Substitutions in a minibinder against a bacterial thioesterase

The target is a bacterial thioesterase with this sequence: MDVMEQKLAVRWADLDPNGHVRHSIYYDYGAQVRINCLQQAGFGIDWMTRHGVGPVLFREEARFFHELHLGDELLIDMCLSGLSADHRKWSMRHHIRRGGKTCATLDLDGAWLDLKQRRIVPPPAGLLERFAAFPRSEDFRVI

The starting binder is an 80-residue miniprotein: SSFSPAYSAEKELDDGTRVEVTLYVNNDPDDDIRLILDINVYYPDGSLSITLYPKREGSSDDENKKRFEKALKEADDILR

Here is the predicted structure of the unmutated complex.
């Protein structure tokens, strides 16, 4: 099973006054990994703009186990944890790790949106095939 | 930020677990995100954050109160 992950360092701008990464920033880390993976697969922002399709989120869930500090080096993975039958809806999971230890997890529920019609749609065939080939969680389910 | 809390509630359980639920309304008419609904649970040894992005349609006081009440129920389900 391929693991899609990105190395990221905690920056000063990410911190709250107590020297910990703000909880909202964890979601930004996940979003960066998701767009990078789509970009690497050939379905980045330019492709989405040309085809009038993009992701939309309904829910973000984070579990926080260990605080992150300035200069921490993170490995953040991505996998699918769910897909609807026509792939219009999806769930994804990220593990945010430092030194092999999971410091937080992110679970996302989202869909593909037709940007002109503002309607949830199955992704176009090329994106559908590549997106379905992303790594899957052990508890993956049809949703 | 242009978001203001419209509804909020909190409680603390006997074991020290705290729960906060807040619905934020966006005061910027040009922003696509109109509402944010936050559920935060603080356990003694960790925490959970759930952020919901309700549809852009309808942000009347009645609709927002219903959304907030649904979030309180979700928070109760988490605590079971």
């Amino acid at each position: 099973m391929d693991v899609m992950e990105q190395k990221l360092a905690v920056r000063w701008a990410d911190l709250d006054p107590n020297g910990h990464v703000r909880h909202s920033i964890y979601y930004d880390y996940g979003a960066q990994v998701r767009i990078n993976c789509l970009q690497q697969a050939g379905f980045g922002i330019d492709w989405m703009t040309r085809h009038g399709v993009g992701p939309v989120l309904f829910r973000e869930e984070a579990r926080f186990f260990h605080e992150l500090h300035l200069g921490d080096e993170l490995l953040i993975d991505m996998c699918l944890s769910g897909l609807s039958a026509d792939h219009r809806k999806w769930s994804m999971r990220h593990h945010i790790r430092r030194g092999g230890k999971t410091c937080a997890t992110l679970d996302l529920d989202g869909a593909w949106l037709d940007l002109k019609q503002r309607r949830i749609v199955p992704p176009p065939a090329g994106l559908l095939e590549r997106f379905a080939a992303f790594p899957r969680s052990e508890d993956f389910r049809v949703i | 930020s242009s978001f203001s809390p419209a509804y909020s509630a909190e409680k603390e359980l006997d074991d020290g677990t705290r729960v906060e639920v807040t619905l934020y309304v966006n005061n910027d008419p040009d922003d696509d995100i109109r509402l944010i609904l936050d559920i935060n649970v603080y356990y003694p040894d960790g925490s959970l954050s759930i952020t919901l992005y309700p549809k852009r349609e309808g942000s009347s006081d009645d609709e927002n109160k219903k959304r907030f009440e649904k979030a309180l129920k979700e928070a109760d389900d988490i605590l079971r």

Nothing here comes from a binding experiment; every structure and every effect is a prediction.

What happens when the binder changes from Y to F at position 53? In the starting design, which serves as the reference, Y53 lies in the fourth strand and pairs its backbone with target F58. Its side chain rests against target F58 and E60 and hydrogen-bonds to E60.

Predicted affinity is essentially unchanged, and the reference stays. F53 keeps the backbone pairing and the packing but has no hydroxyl to offer E60, which suggests that this hydrogen bond adds little here.

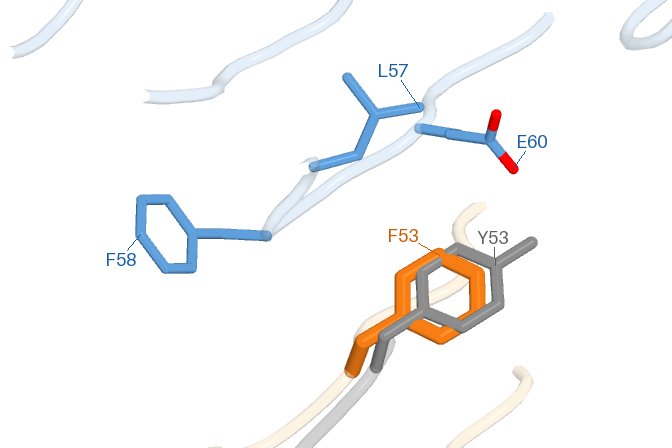
Y to F at binder position 53, with the old side chain in gray, the new one in orange, and target L57, F58 and E60 in blue. Dashes in these pictures mark polar contacts in a single prediction; some don't hold up in repeat predictions, and the text doesn't count them.

How does a variant fare with G to F at position 46 and T to E at position 51? Both sit in the binder's fourth strand, where G46 only grazes target F64 and T51 makes a backbone hydrogen bond with target E60.

Predicted affinity falls sharply, and the variant has no reliable placement on the target. E51 might bring negative charge too near target E60, or a ring might not fit where glycine was. The two effects cannot be separated.

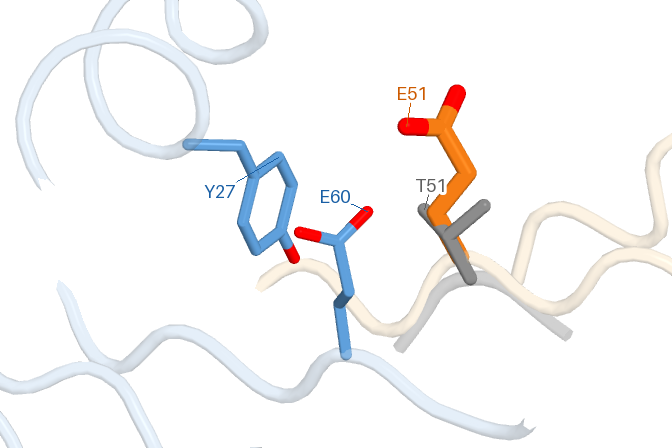
T to E at binder position 51, overlaid on the reference pose near target Y27 and E60.

What about L to M at position 48 together with E to F at position 74? Binder L48 lies against target E61 and R63. E74, in the binder's first helix, forms a salt bridge with target R59.

This variant comes out far behind in the prediction, with no dependable binding geometry. Methionine is a mild replacement for leucine, whereas phenylalanine exchanges a charge for a large hydrophobic ring, but either substitution could contribute.

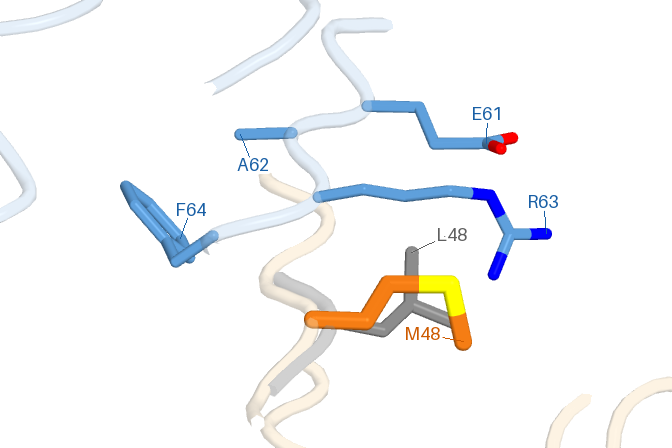
L to M at binder position 48, overlaid on the reference pose beside target E61, A62, R63 and F64.

What does E to L at position 74 do alone? It replaces the binder's salt-bridge partner for target R59 with a hydrocarbon side chain.

Predicted affinity decreases, and the binder's position becomes uncertain. A hydrophobic group may be a poor neighbor for the charged tip of R59.

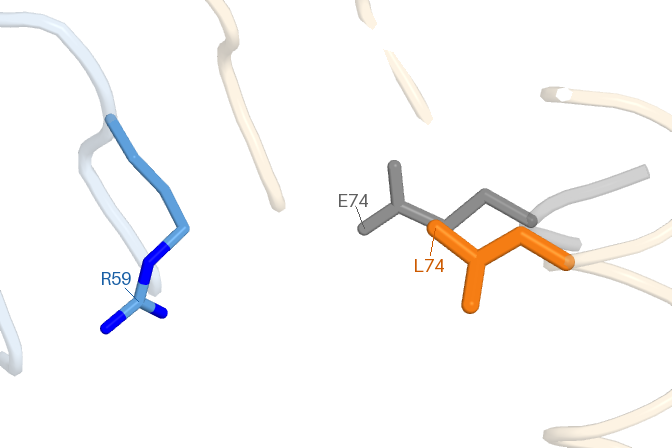
E to L at binder position 74, with target R59.

What is the effect of T to F at position 51? Binder T51 meets the target through its backbone bond to E60.

The predicted affinity falls a long way, and no trustworthy pose emerges. Phenylalanine has the same backbone groups, so the likely trouble is its side chain, which may crowd the paired strands. Both replacements tried here are larger than threonine and lack the branching near the backbone that suits it to strands.

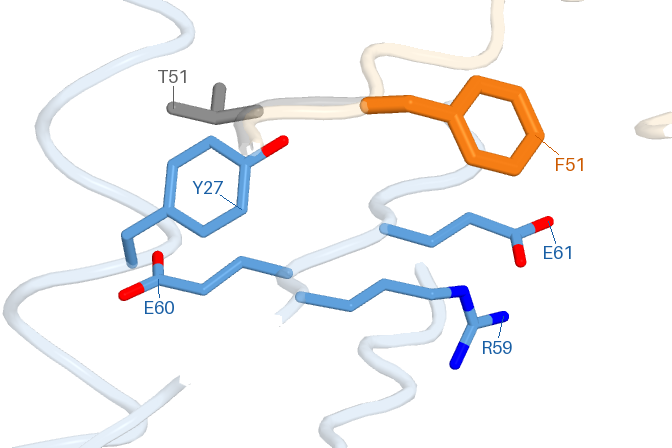
T to F at binder position 51, among target Y27, R59, E60 and E61.

How do I to V at position 50 and L to Y at position 52 work together? In the reference, binder I50 nestles against target R59 and E61, and binder L52 also touches R59.

The pair leaves the variant well behind in the prediction and without a settled pose. One side chain shrinks while the other grows, so the fit around R59 may be disturbed by either or both.

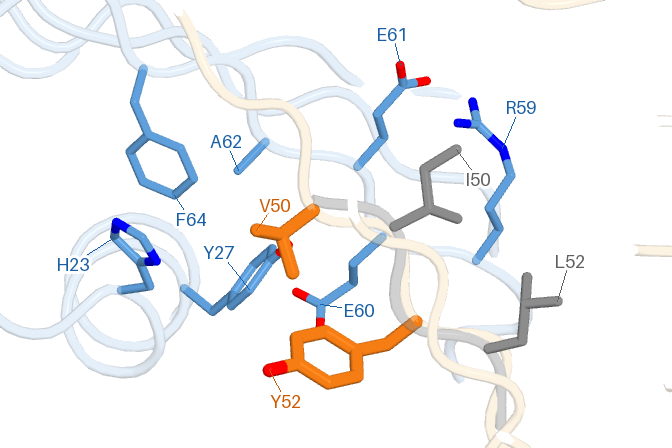
I to V at binder position 50 and L to Y at position 52, with target residues including Y27, R59, E60 and E61.

What follows from E to D at position 74? The binder's glutamate pairs with target R59, and aspartate carries the same charge on a chain one carbon shorter.

Predicted affinity decreases steeply, and the complex cannot be modelled with confidence. Negative charge alone is evidently not enough. Aspartate's shorter reach and weaker preference for helices are both possible reasons.

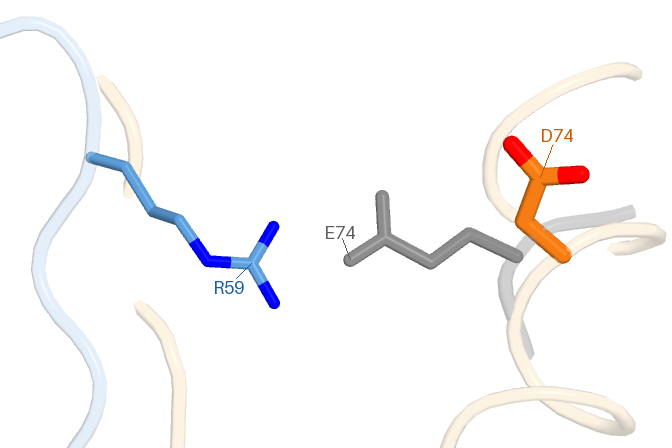
E to D at binder position 74, overlaid on the reference pose near target R59.

What if the binder takes I to R at position 50 and Y to I at position 53? I50 contacts target R59 and E61, while Y53 lies against target F58 and E60.

There is a large fall in predicted affinity, and the docking is unresolved. Arginine could pair with target E61, but it could also be repelled by R59. Isoleucine meanwhile removes the ring that the Y to F substitution preserved. Neither can be singled out.

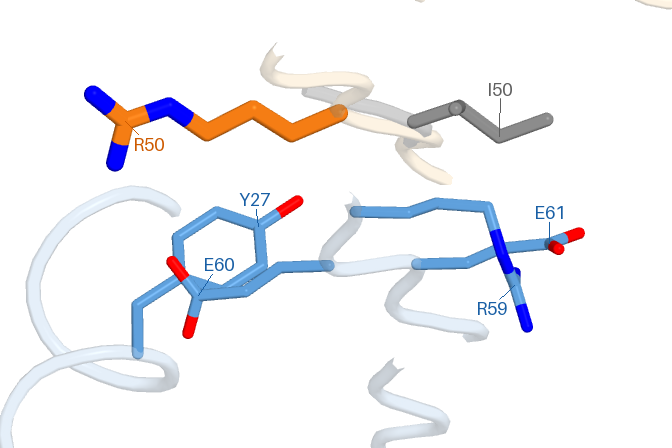
I to R at binder position 50, near target Y27, R59, E60 and E61.

How does I to R at position 50 behave alongside Y to P at position 53? Binder I50 normally sits against target R59 and E61, and the backbone of Y53 bonds to target F58.

Here too the variant comes out far behind in the prediction, with no clear pose. Proline lacks a backbone NH and tends to disrupt strand pairing, although the arginine may be just as responsible.

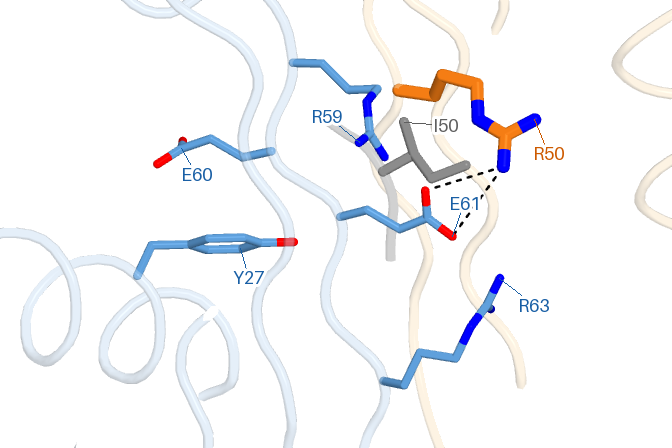
I to R at binder position 50, surrounded by target Y27, R59, E60, E61 and R63.

What comes of I to T at position 50 with Y to R at position 53? These replace the binder side chains that cover target R59 and E61, and target F58 and E60, respectively.

Predicted affinity falls heavily, and the model finds no convincing arrangement. Threonine keeps isoleucine's branching but is smaller and polar, and arginine gives up the aromatic ring. Lost packing at either site is a plausible cause.

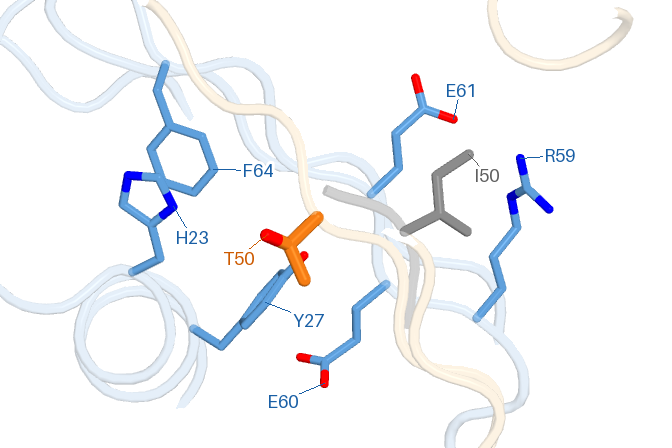
I to T at binder position 50, overlaid on the reference pose with target residues including Y27, R59 and E61.

What does E to R at position 74 do? This reverses the charge of the binder residue that forms a salt bridge with target R59.

In the prediction, affinity stays about level, and the reference is retained. R74 only brushes R59, so the salt bridge appears dispensable. Glutamate and arginine are both long, polar and comfortable in helices, a combination that leucine, aspartate and phenylalanine lack. That may matter more than the sign of the charge.

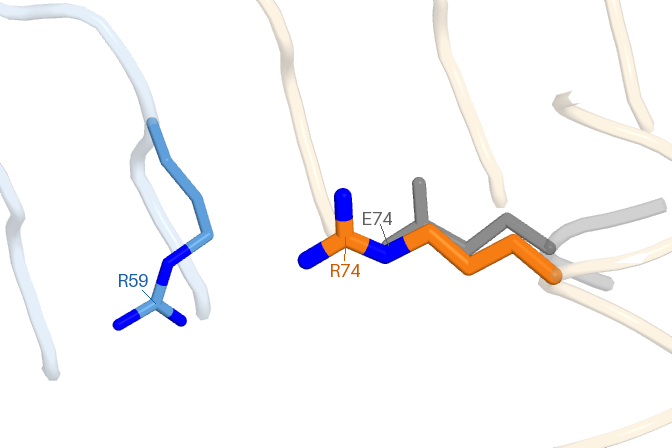
E to R at binder position 74, beside target R59.

How does the design respond to R to F at position 67? R67 belongs to the binder's first helix and has no lasting contact with the target.

Predicted affinity decreases greatly, and the binding mode is left in doubt. The reference's contacts do not explain this result.

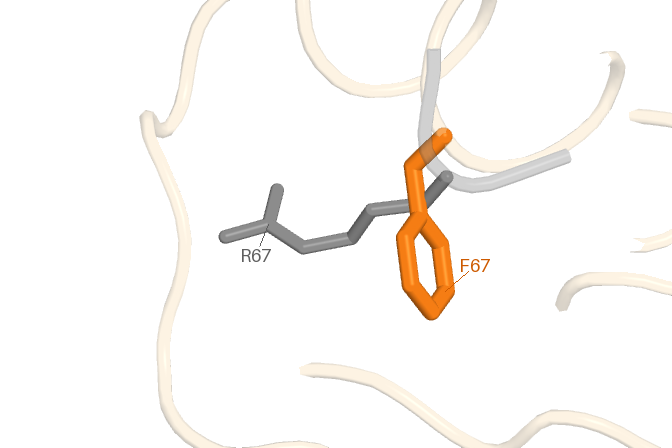
R to F at binder position 67, overlaid on the reference pose, with no target residue near enough to draw.

What about I to L at position 50? Binder I50 leans on target R59 and E61, and leucine has the same atoms with the branch one carbon farther out.

The variant comes out behind in the prediction, and its placement is unreliable. Size and hydrophobicity are unchanged, so shape or strand preference probably matters. Since the variants carrying valine, threonine or arginine here also trail, this pose may need isoleucine's particular combination of bulk and branching.

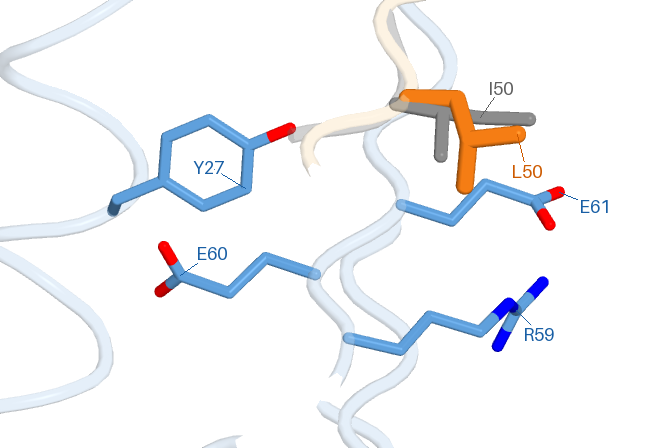
I to L at binder position 50, with target Y27, R59, E60 and E61.

What happens with P to Y at position 54? P54 sits in the binder's fourth strand and makes no steady contact with the target.

Predicted affinity rises sharply, and this variant becomes the reference. Y54 pairs its backbone with target F58, packs against target L57, F58 and E60, and hydrogen-bonds to E60, largely taking over the role of Y53.

The pose shifts as well. Binder L48 replaces S47 as the backbone partner of target F64 and leaves target E61 and R63. That arginine now receives a hydrogen bond from binder S47 and packing from binder Y43. The strand has in effect slid by one residue. Replacing proline probably permits this pairing by supplying a backbone NH, while the ring adds contact surface.

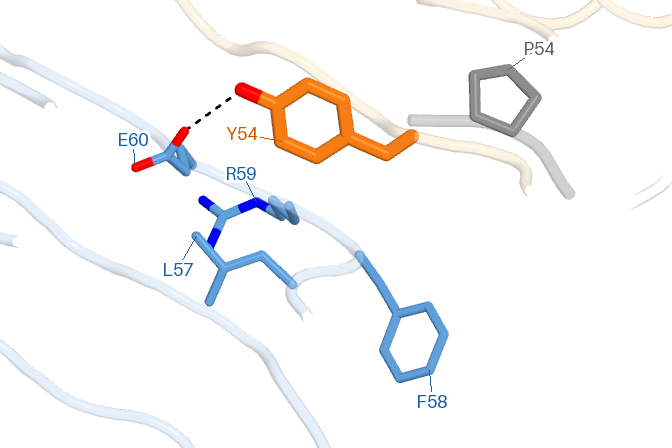
P to Y at binder position 54, with target L57, F58, R59 and E60.

How does this reference respond to L to R at position 48 and L to P at position 52? Binder L48 now packs against target F64 and bonds to its backbone. L52 rests on target Y27 and pairs with the backbone of target E60.

Predicted affinity falls steeply and no credible pose remains, so the Y54 design stays the reference. Proline would be expected to interrupt the strand pairing, and arginine puts a charge where leucine met an aromatic ring. Their separate shares are unknown.

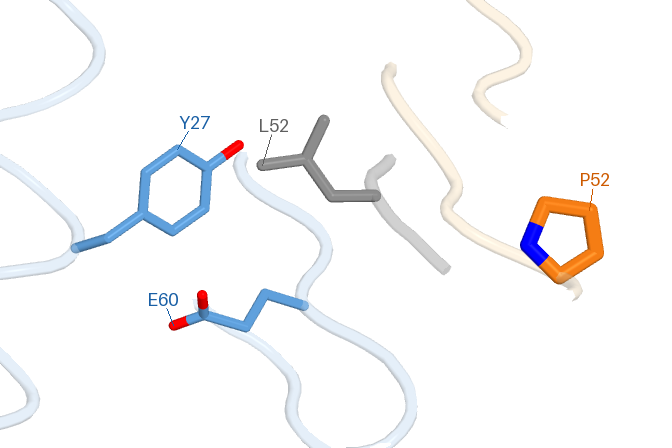
L to P at binder position 52, overlaid on the reference pose near target Y27 and E60.

What do S to I at position 59 and S to D at position 60 do together? Both serines lie in the binder loop after the fourth strand, and neither touches the target consistently.

Predicted affinity increases, and both substitutions are carried forward. I59 packs against target L113 and I120, and D60 makes a backbone hydrogen bond with target R118. Nearby, binder R56 gains contact with target F58, while binder D61 forms a salt bridge with target K89 and touches I120. The loop seems to settle onto a hydrophobic patch bordered by positive charges, although neither substitution can be credited alone.

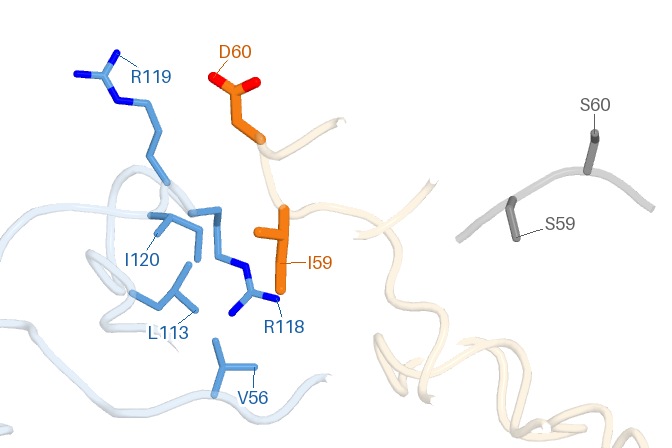
S to I at binder position 59 and S to D at position 60, with the earlier binder overlaid on the variant's pose near target L113, R118 and I120.

The best design overall combines P to Y at position 54, S to I at position 59 and S to D at position 60. It comes out far ahead of the start in the prediction, with a confidently modelled interface.

Its sequence is: SSFSPAYSAEKELDDGTRVEVTLYVNNDPDDDIRLILDINVYYPDGSLSITLYYKREGIDDDENKKRFEKALKEADDILR

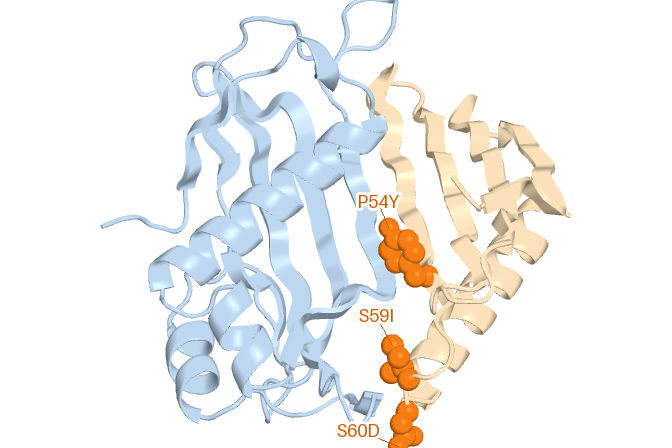
The final complex, with the target in pale blue, the binder in pale orange, and side chains that differ from the start as orange spheres.

The predictions favor a binder that lays an unbroken strand along target residues 58 to 64. Binder positions 48, 50, 52 and 54 pair their backbones with target F64, A62, E60 and F58, respectively. Hydrophobic side chains at 48, 50 and 52 cover target F64, H23 and Y27, and tyrosine at 54 lies against L57, F58 and E60. On the strand's other face, binder S49, T51 and Y53 meet target R63, E61 and R59.

Beyond the strand, the predictions favor isoleucine at binder position 59, against target L113 and I120, together with aspartate at 60. Complementary charges complete the modelled interface: binder D32 with target R118, D61 and E63 with target K89, and R67 with target D109.

They disfavor proline within the pairing strand and, in the variants tried, arginine in place of its hydrophobic residues. In the starting pose they also argue against larger residues at binder position 51, replacing I50, phenylalanine at 67, and short or hydrophobic side chains at 74. Those preferences were not retested after the strand shifted, so they are less certain for the final design.